Client: The target is a DUF1330 domain-containing protein from Bacteroidota, and the binder is a nanobody. How far can we trust what follows?

Consultant: As modelling only. Nobody has made or tested any of these proteins, so both the structures and the effects on binding are computed. Residue numbers run sequentially along each chain, not by an antibody scheme.

Target sequence: MATVVTRHKVGDAKAWIAGHQDRLDLFAPAITSYKAFQDMDDPNSVVLVIEVTDLELLGSIINDPKNQGIKDKHTVLEPITMSMEIIY
Starting nanobody: QVQLQESGGGLVQPGGSLRLSCAASGFTFSSYFMRWYRQAPGEEREFVAFISWSGRYTNYADSVKGRFTISRDNGKNTLYLQMNSLKPEDTAVYFCVALTFTSPESWGQGTQVTVSS

Co-folded model of the target and the binder:
Amino acid sequence: MATVVTRHKVGDAKAWIAGHQDRLDLFAPAITSYKAFQDMDDPNSVVLVIEVTDLELLGSIINDPKNQGIKDKHTVLEPITMSMEIIY
Amino acid sequence: QVQLQESGGGLVQPGGSLRLSCAASGFTFSSYFMRWYRQAPGEEREFVAFISWSGRYTNYADSVKGRFTISRDNGKNTLYLQMNSLKPEDTAVYFCVALTFTSPESWGQGTQVTVSS
């Protein structure tokens, strides 16, 4: 189990926010939960804090070209940055 | 720098087989997702196959399912595409592609596969 943080831009924040259930359904095999955040200065910059059970599966879902339609529907813009929790 | 070199292309008759290889260097191969794409003359690049960094997860374009097998050997830093039951519509330049979660795709130079009687 690992905590992962992603950040990316969106073309339409309302469309992205409305896609919450689609995102949960898509990621469900690889995660237990996520929290979503919107940048206080740029409403089109969004963050997910994700509790991940299978990081390889999550990356496979994100990078599968067959899921591009969902990214397009929710106006996800590249690049997507991803940060791992530092474990001391 | 990510370096990718495809090999194994050539001329083959319909129904034949080829195995493509992609030699990788300049990065930690076992940390990268890998894809095969192809491009026929006058066409856009088409997704062929995907493999996760350990090889546990794979996916294929519907047009190649059951005929093509993607695999990787992380000990040899090599990606493979086994192509069986080849058809004339499989004729294309085949590219290996490397990516992480967030990095831009890195593309090889391509290897030509020609399926012709």

Client: How does the starting design sit on the target?

Consultant: In the model it covers a target helix running from about L55 to N63, the loop after it (D64, P65, K66), and a nearby patch around I80 to M82. From CDR2, W53 packs on target L55 and E56, Y57 reaches D54, E56 and L57, and R56 forms salt bridges with D54 and E56. F50 lies against S60 and N63, while F33 in CDR1 packs on G59. In CDR3, F101 packs on L55, G59 and M82. The framework contributes D62, which pairs with target K66.

Client: Start with N59S in CDR2. What does N59 do, and what happens when it shrinks?

Consultant: N59 hydrogen-bonds to target D64. The variant comes out ahead in the prediction and becomes the parent. S59 still makes that hydrogen bond, so the contacts don't explain the gain; perhaps the smaller polar side chain simply fits more easily.

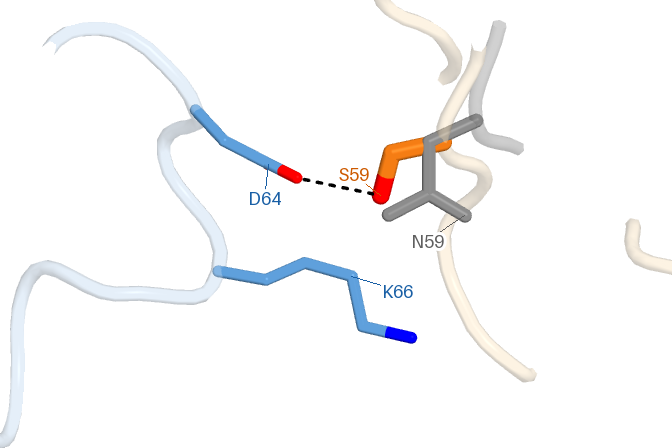
Close-up of N59S, with the old side chain in gray, the new one in orange and target residues D64 and K66 in blue. Here and below, any dashes link polar atoms that lie close in one sampled model; the description keeps to bonds found in a majority of the models.

Client: Next, two changes in CDR1: S31K + R35Y. What do the old residues touch?

Consultant: S31 has no lasting contact with the target. R35 packs on target P65, and its side chain hydrogen-bonds to the backbone of N63. With both changes, predicted affinity increases, and the pair is carried forward. Y35 keeps both of R35's contacts, though a hydrogen bond from W53 to target E56 disappears. K31 still touches nothing steadily. An aromatic ring may suit the proline better than a charged chain does, but this variant alone can't separate the two changes.

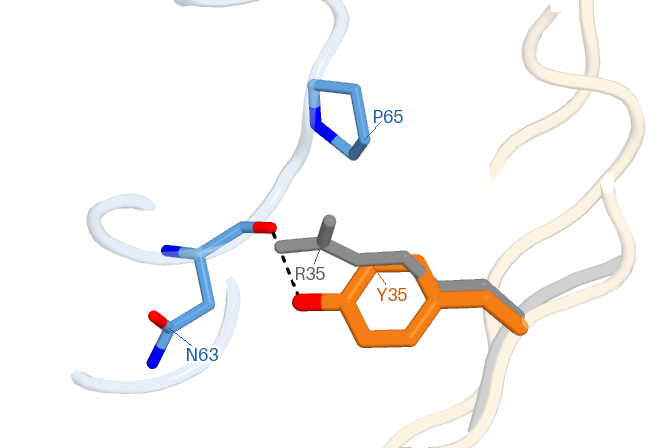
Close-up of R35Y beside target residues N63 and P65.

Client: S54 faces an acidic residue. What about S54R?

Consultant: S54 hydrogen-bonds to target E56 through both its backbone and its side chain. The arginine variant ranks lower, so the parent stays. R54 does gain a salt bridge with E56 and keeps the backbone bond, but F33 loses its packing on target S60. The likely cost is bulk: arginine is far larger than serine, and the added charge pairing doesn't make up for it.

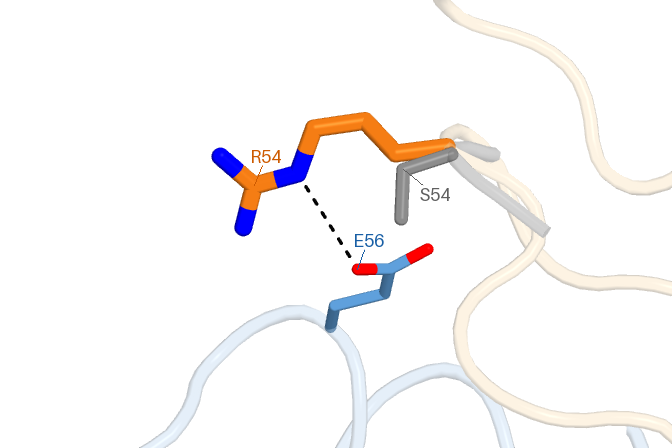
Close-up of S54R facing target residue E56.

Client: In CDR3, L99H replaces a greasy side chain with a polar one. What is L99 near?

Consultant: It packs on target N63. The change is superior by the score, and H99 joins the parent. The histidine hydrogen-bonds to N63, and F50 now also packs on target P65. A polar partner plausibly suits asparagine better than leucine does.

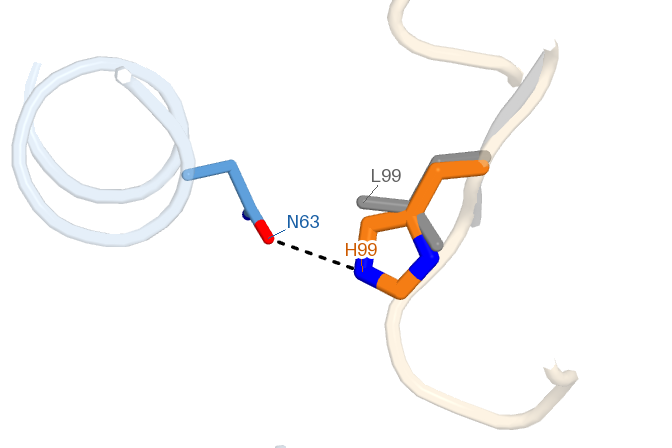
Close-up of L99H next to target residue N63.

Client: Now Y35N + F50L, which trims two aromatics at once. What do they hold?

Consultant: Y35 packs on target P65 and bonds to the backbone of N63; F50 packs on S60, N63, D64 and P65. The variant comes out behind in the prediction and is dropped. N35 only grazes P65, L50 keeps just N63, and F33 loses its own packing on N63. Losing aromatic surface is the probable cause, though the two changes can't be told apart.

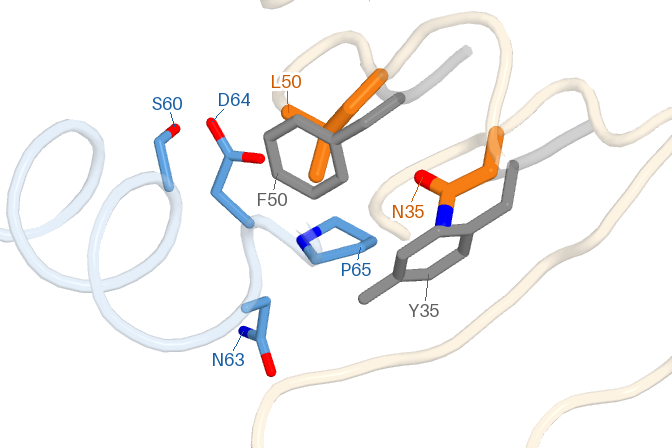
Close-up of Y35N and F50L with target residues S60, N63, D64 and P65.

Client: What about S103E in CDR3?

Consultant: S103 has no steady contact with the target. The score hardly moves, and the parent is kept. E103 has no steady contact either, which fits a position that sits away from the interface.

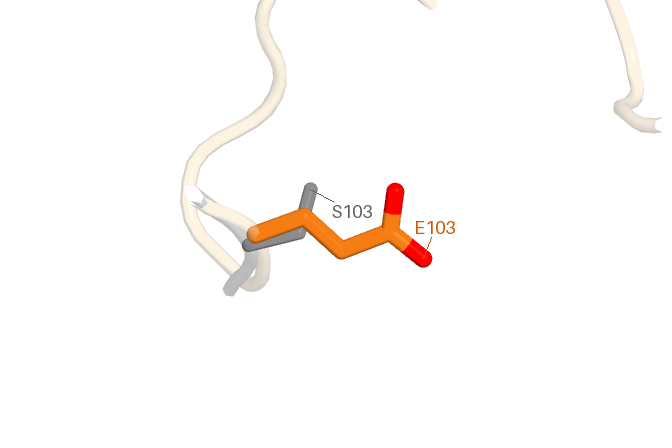
Close-up of S103E, with no target residue near enough to be drawn.

Client: Back to position 54, with S54A. That removes the side-chain hydrogen bond to target E56, leaving the backbone one. Does it matter?

Consultant: By the score, the variant is level with the parent, which stays. A54 keeps the backbone bond to E56. The backbones of G55 and R56 pick up bonds to the same residue, while W53's backbone loses one. The serine hydroxyl therefore seems dispensable, perhaps because its neighbors compensate.

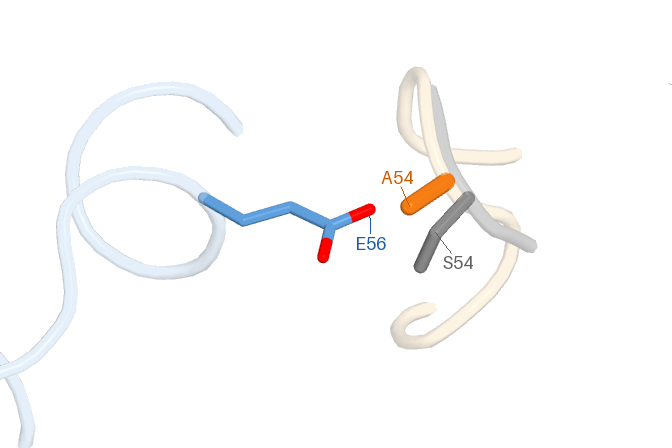
Close-up of S54A at target residue E56.

Client: W53N + Y57L changes two large CDR2 aromatics. What are they doing in the parent?

Consultant: W53 packs on target L55 and E56, with a backbone bond to E56. Y57 packs on E56 and L57 and hydrogen-bonds to D54. The modelled interaction gets much weaker, and the parent stands. The prediction no longer settles on a trustworthy pose, so no new contacts can be described. Both changes remove aromatic bulk, but their shares in the loss are unknown.

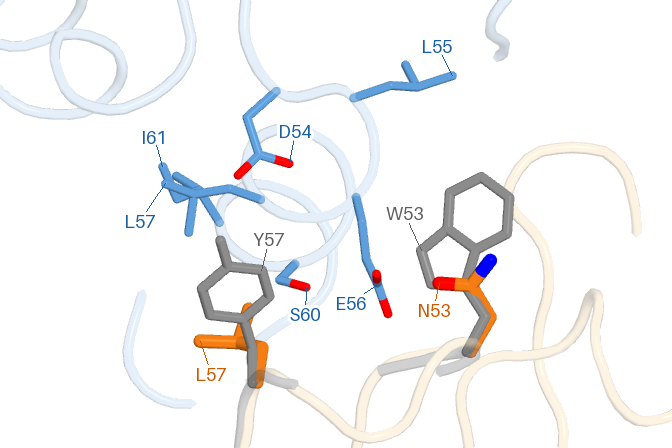
W53N and Y57L laid onto the parent's pose, with target residues D54, L55, E56, L57, S60 and I61.

Client: Y35R puts the original arginine back, on its own this time. Y35 touches target N63 and P65. Does the reversal matter?

Consultant: It does: the variant ranks lower, and Y35 remains. R35 recovers the same two contacts, but H99 loses its hydrogen bond to target N63. This isolates position 35 and supports tyrosine there, possibly because the uncharged ring is a better neighbor for P65 and H99.

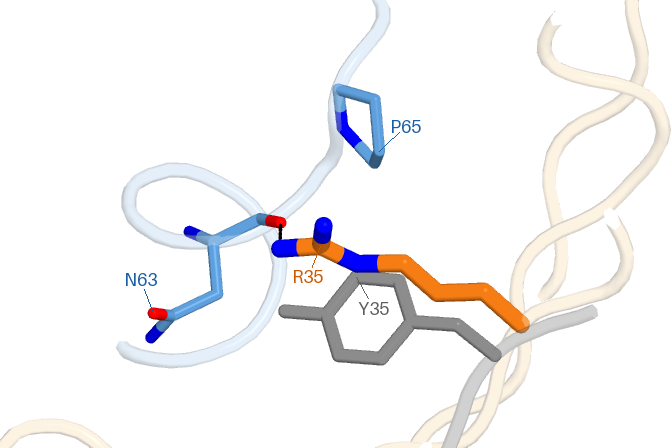
Close-up of Y35R with target residues N63 and P65.

Client: Y35S + Y57I, then. Both tyrosines have a hydrogen bond and packing to lose: Y35 at target N63 and P65, Y57 at D54, E56 and L57.

Consultant: Predicted affinity decreases, and neither change is kept. S35 scarcely reaches P65. I57 packs on E56, L57 and S60 but has no bond to D54. H99 also loses its bond to N63, although the binder's Y37 moves onto P65. Isoleucine can replace some of the packing but has no hydroxyl; how much each change costs is unclear.

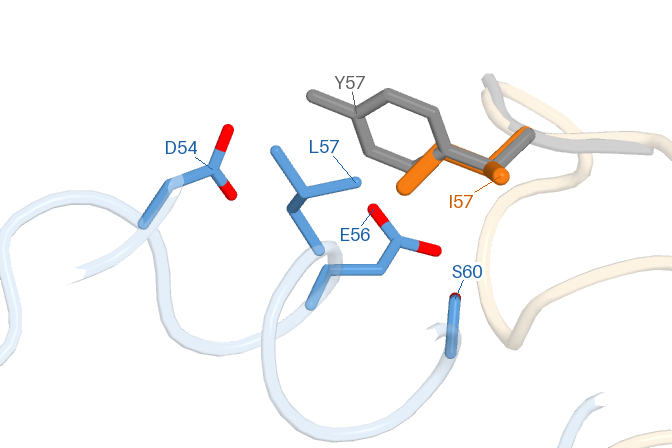
Close-up of Y57I with target residues D54, E56, L57 and S60.

Client: F50W + F101Y keeps both positions aromatic. What do the phenylalanines cover?

Consultant: F50 packs on target S60, N63, D64 and P65, and F101 on G59, I62, N63 and M82. The variant is inferior by a wide margin, so both phenylalanines stay. W50 hydrogen-bonds to D64 but loses N63 and P65; Y101 keeps only G59 and M82. A bulkier ring at 50 and an added hydroxyl at 101 may each fit poorly, but the pair doesn't show which matters more.

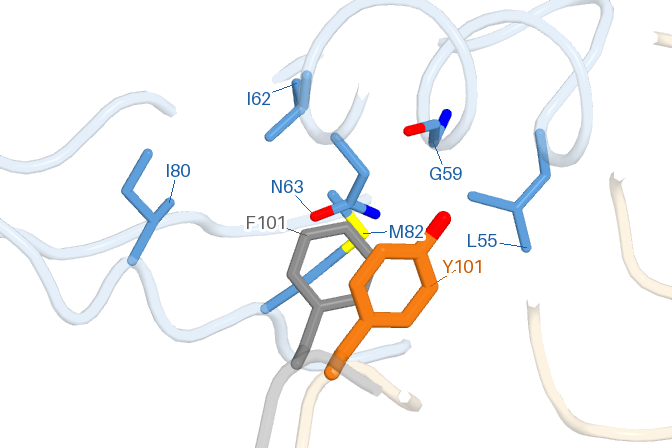
Close-up of F101Y with target residues L55, G59, I62, N63, I80 and M82.

Client: Y57A tests that tyrosine alone. It bonds to target D54 and packs on E56 and L57. What does alanine leave?

Consultant: Very little. The variant falls far behind in the prediction, and the parent holds. A57 makes only a faint contact with target S60. With no second change to share the blame, the loss points to the tyrosine's ring and hydroxyl.

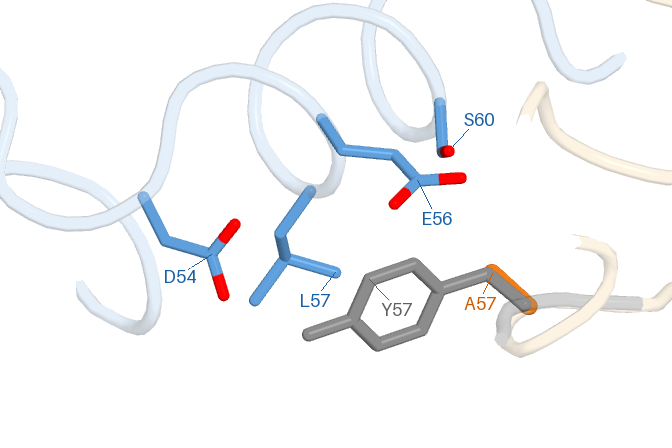
Close-up of Y57A with target residues D54, E56, L57 and S60.

Client: F33I swaps an aromatic for a branched aliphatic. F33 packs on target G59, S60 and N63. Is isoleucine enough?

Consultant: Apparently not: the modelled interaction weakens sharply, and F33 is retained. I33 packs only on N63, and F50 loses P65. Isoleucine is smaller and has no flat ring, so it probably covers the helix less well.

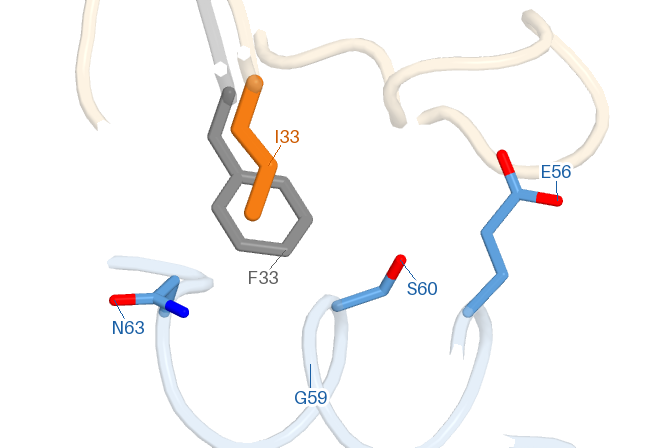
Close-up of F33I with target residues E56, G59, S60 and N63.

Client: The same kind of swap at 53: W53I. Tryptophan packs on target L55 and E56 and makes a backbone bond to E56. What survives?

Consultant: The backbone bond and the packing on E56 do, but L55 is lost. The variant ranks far lower, and W53 stays. Since the backbone bond is intact, the missing indole bulk is the likelier reason.

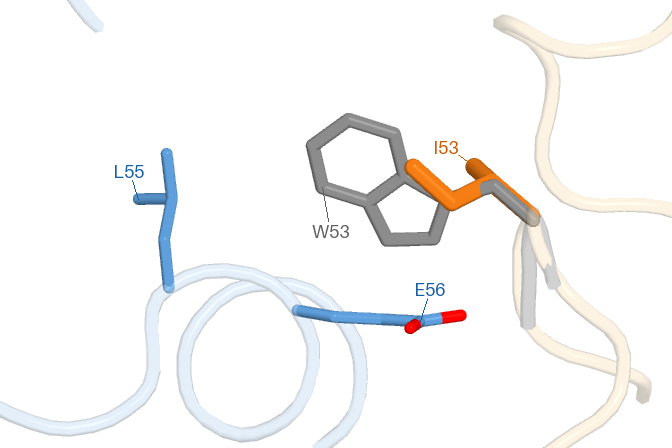
Close-up of W53I with target residues L55 and E56.

Client: Y35N + F50I revisits two positions, with Y35 on target N63 and P65, and F50 on S60, N63, D64 and P65. Does isoleucine hold position 50?

Consultant: Not in this pairing. The variant comes out behind in the prediction, and the parent is unchanged. N35 has no steady contact, and I50 keeps only N63 and D64. H99 loses its bond to N63, and the binder's K65 comes near target K66, which has the same charge. Reduced packing is again the plain reading, with the two changes still entangled.

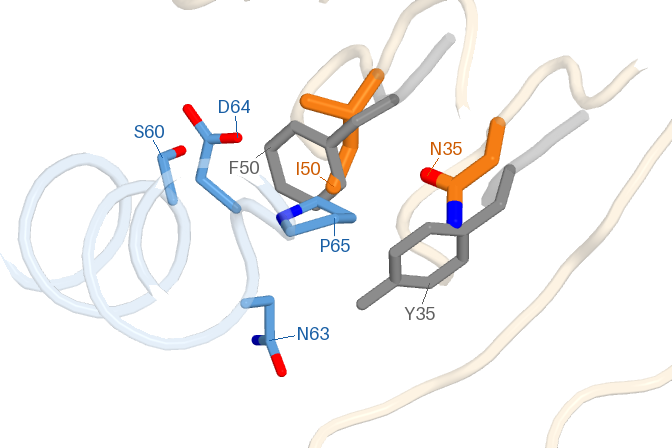
Close-up of Y35N and F50I with target residues S60, N63, D64 and P65.

Client: Y35K + S59A: one change adds a charge, the other removes a hydroxyl. Y35 contacts target N63 and P65, and S59 bonds to D64. What follows?

Consultant: A steep drop in predicted affinity, so both changes are discarded. K35 just brushes N63, and A59 just brushes D64. F33, F47 and F50 each lose a contact as well, while F101 gains L55. Alanine can't make the side-chain hydrogen bond to D64, and lysine has no ring to set against P65; either could contribute.

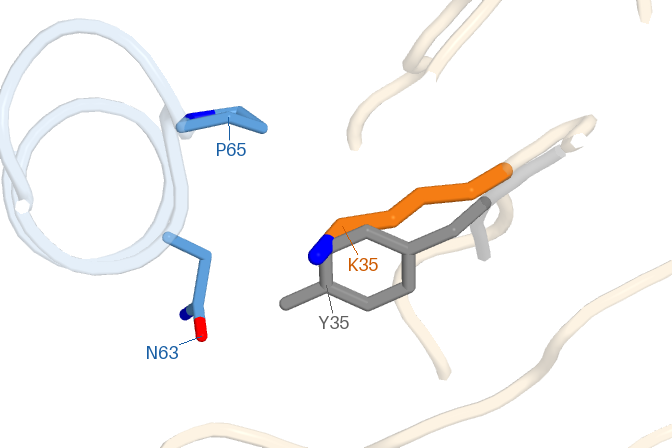
Close-up of Y35K with target residues N63 and P65.

Client: R56K keeps the positive charge. R56 has salt bridges with target D54 and E56. Is lysine equivalent?

Consultant: By the score, roughly so; there is no clear difference, and the parent keeps R56. K56 makes only light contact with D54 and E56. Its positive charge near two acids may be enough to hold the score level.

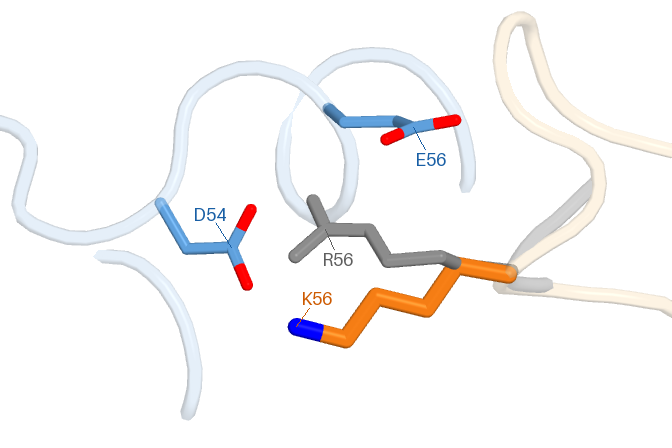
Close-up of R56K with target residues D54 and E56.

Client: And S54H + R56Y? That puts two rings where S54 bonds to target E56 and R56 pairs with D54 and E56.

Consultant: The variant is far inferior by the score, and the parent remains. No reliable pose emerges, so its contacts can't be read. Losing the positive charge at 56 and adding bulk at 54 are both plausible causes, and they can't be separated here.

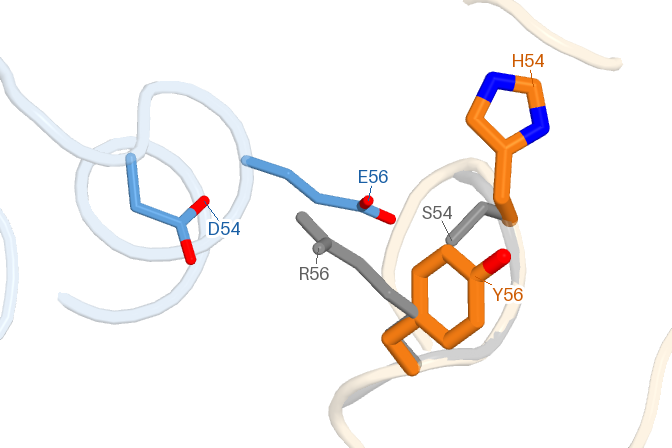
S54H and R56Y laid onto the parent's pose, with target residues D54 and E56.

Client: T100S + T102S makes two small trims on either side of F101. Do those threonines touch the target?

Consultant: Not steadily, in the parent. The variant ranks higher, and both serines are carried forward. Neither serine makes a steady contact, but F101 now also packs on target I80. Slightly smaller neighbors might let F101 settle better, though the contacts give only indirect support for that.

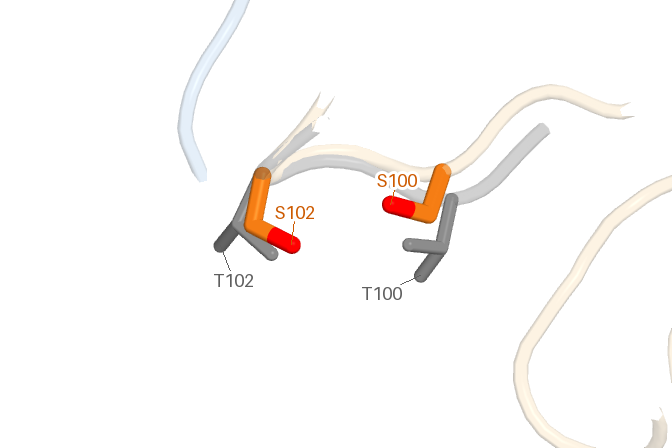
Close-up of T100S and T102S, with no target residue near enough to be drawn.

Client: Where does that leave the design?

Consultant: The overall best is the starting nanobody plus S31K, R35Y, N59S, L99H, T100S and T102S. It is predicted to bind far better than the start, with a confidently modelled interface.

Final nanobody: QVQLQESGGGLVQPGGSLRLSCAASGFTFSKYFMYWYRQAPGEEREFVAFISWSGRYTSYADSVKGRFTISRDNGKNTLYLQMNSLKPEDTAVYFCVAHSFSSPESWGQGTQVTVSS

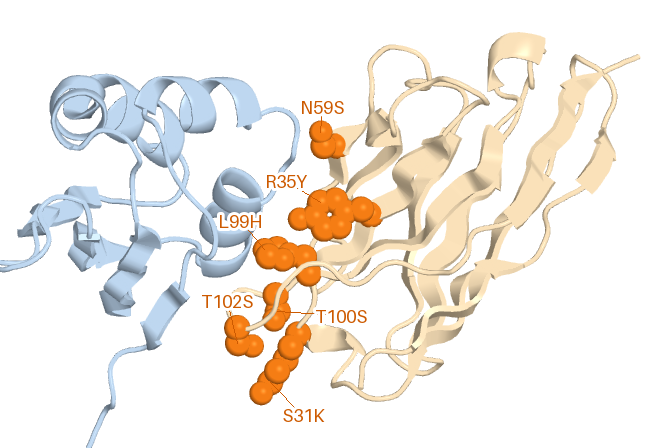
The whole final complex, with the target in pale blue, the binder in pale orange and the side chains that differ from the start as orange spheres.

Client: What does this target want from a binder?

Consultant: Above all, the predictions favor large aromatics along the helix. F33, W53 and Y57 carry much of the interface: replacing any one alone with a smaller side chain costs a lot. F50 and F101 look similar, but their replacements were tried only in pairs, so that lesson is less certain. Even tryptophan at 50 and tyrosine at 101, tried together, fall far behind.

Beside target N63 and P65, tyrosine at 35 is favored over arginine; asparagine, serine and lysine do worse too, but only alongside other changes. Histidine at 99 is preferred to leucine next to N63.

Near target D54 and E56, position 56 seems to want a positive charge, from arginine or lysine. Position 54 should stay small: serine and alanine score alike, while arginine does worse. At 59, facing D64, serine is favored over asparagine; alanine is doubtful, having been tried only with Y35K.

The binder's D62 pairs with target K66, which makes it sensible to keep, though no change there was tried. What to avoid is trimming the aromatics, crowding position 54, or assuming that an added salt bridge must improve the predicted binding.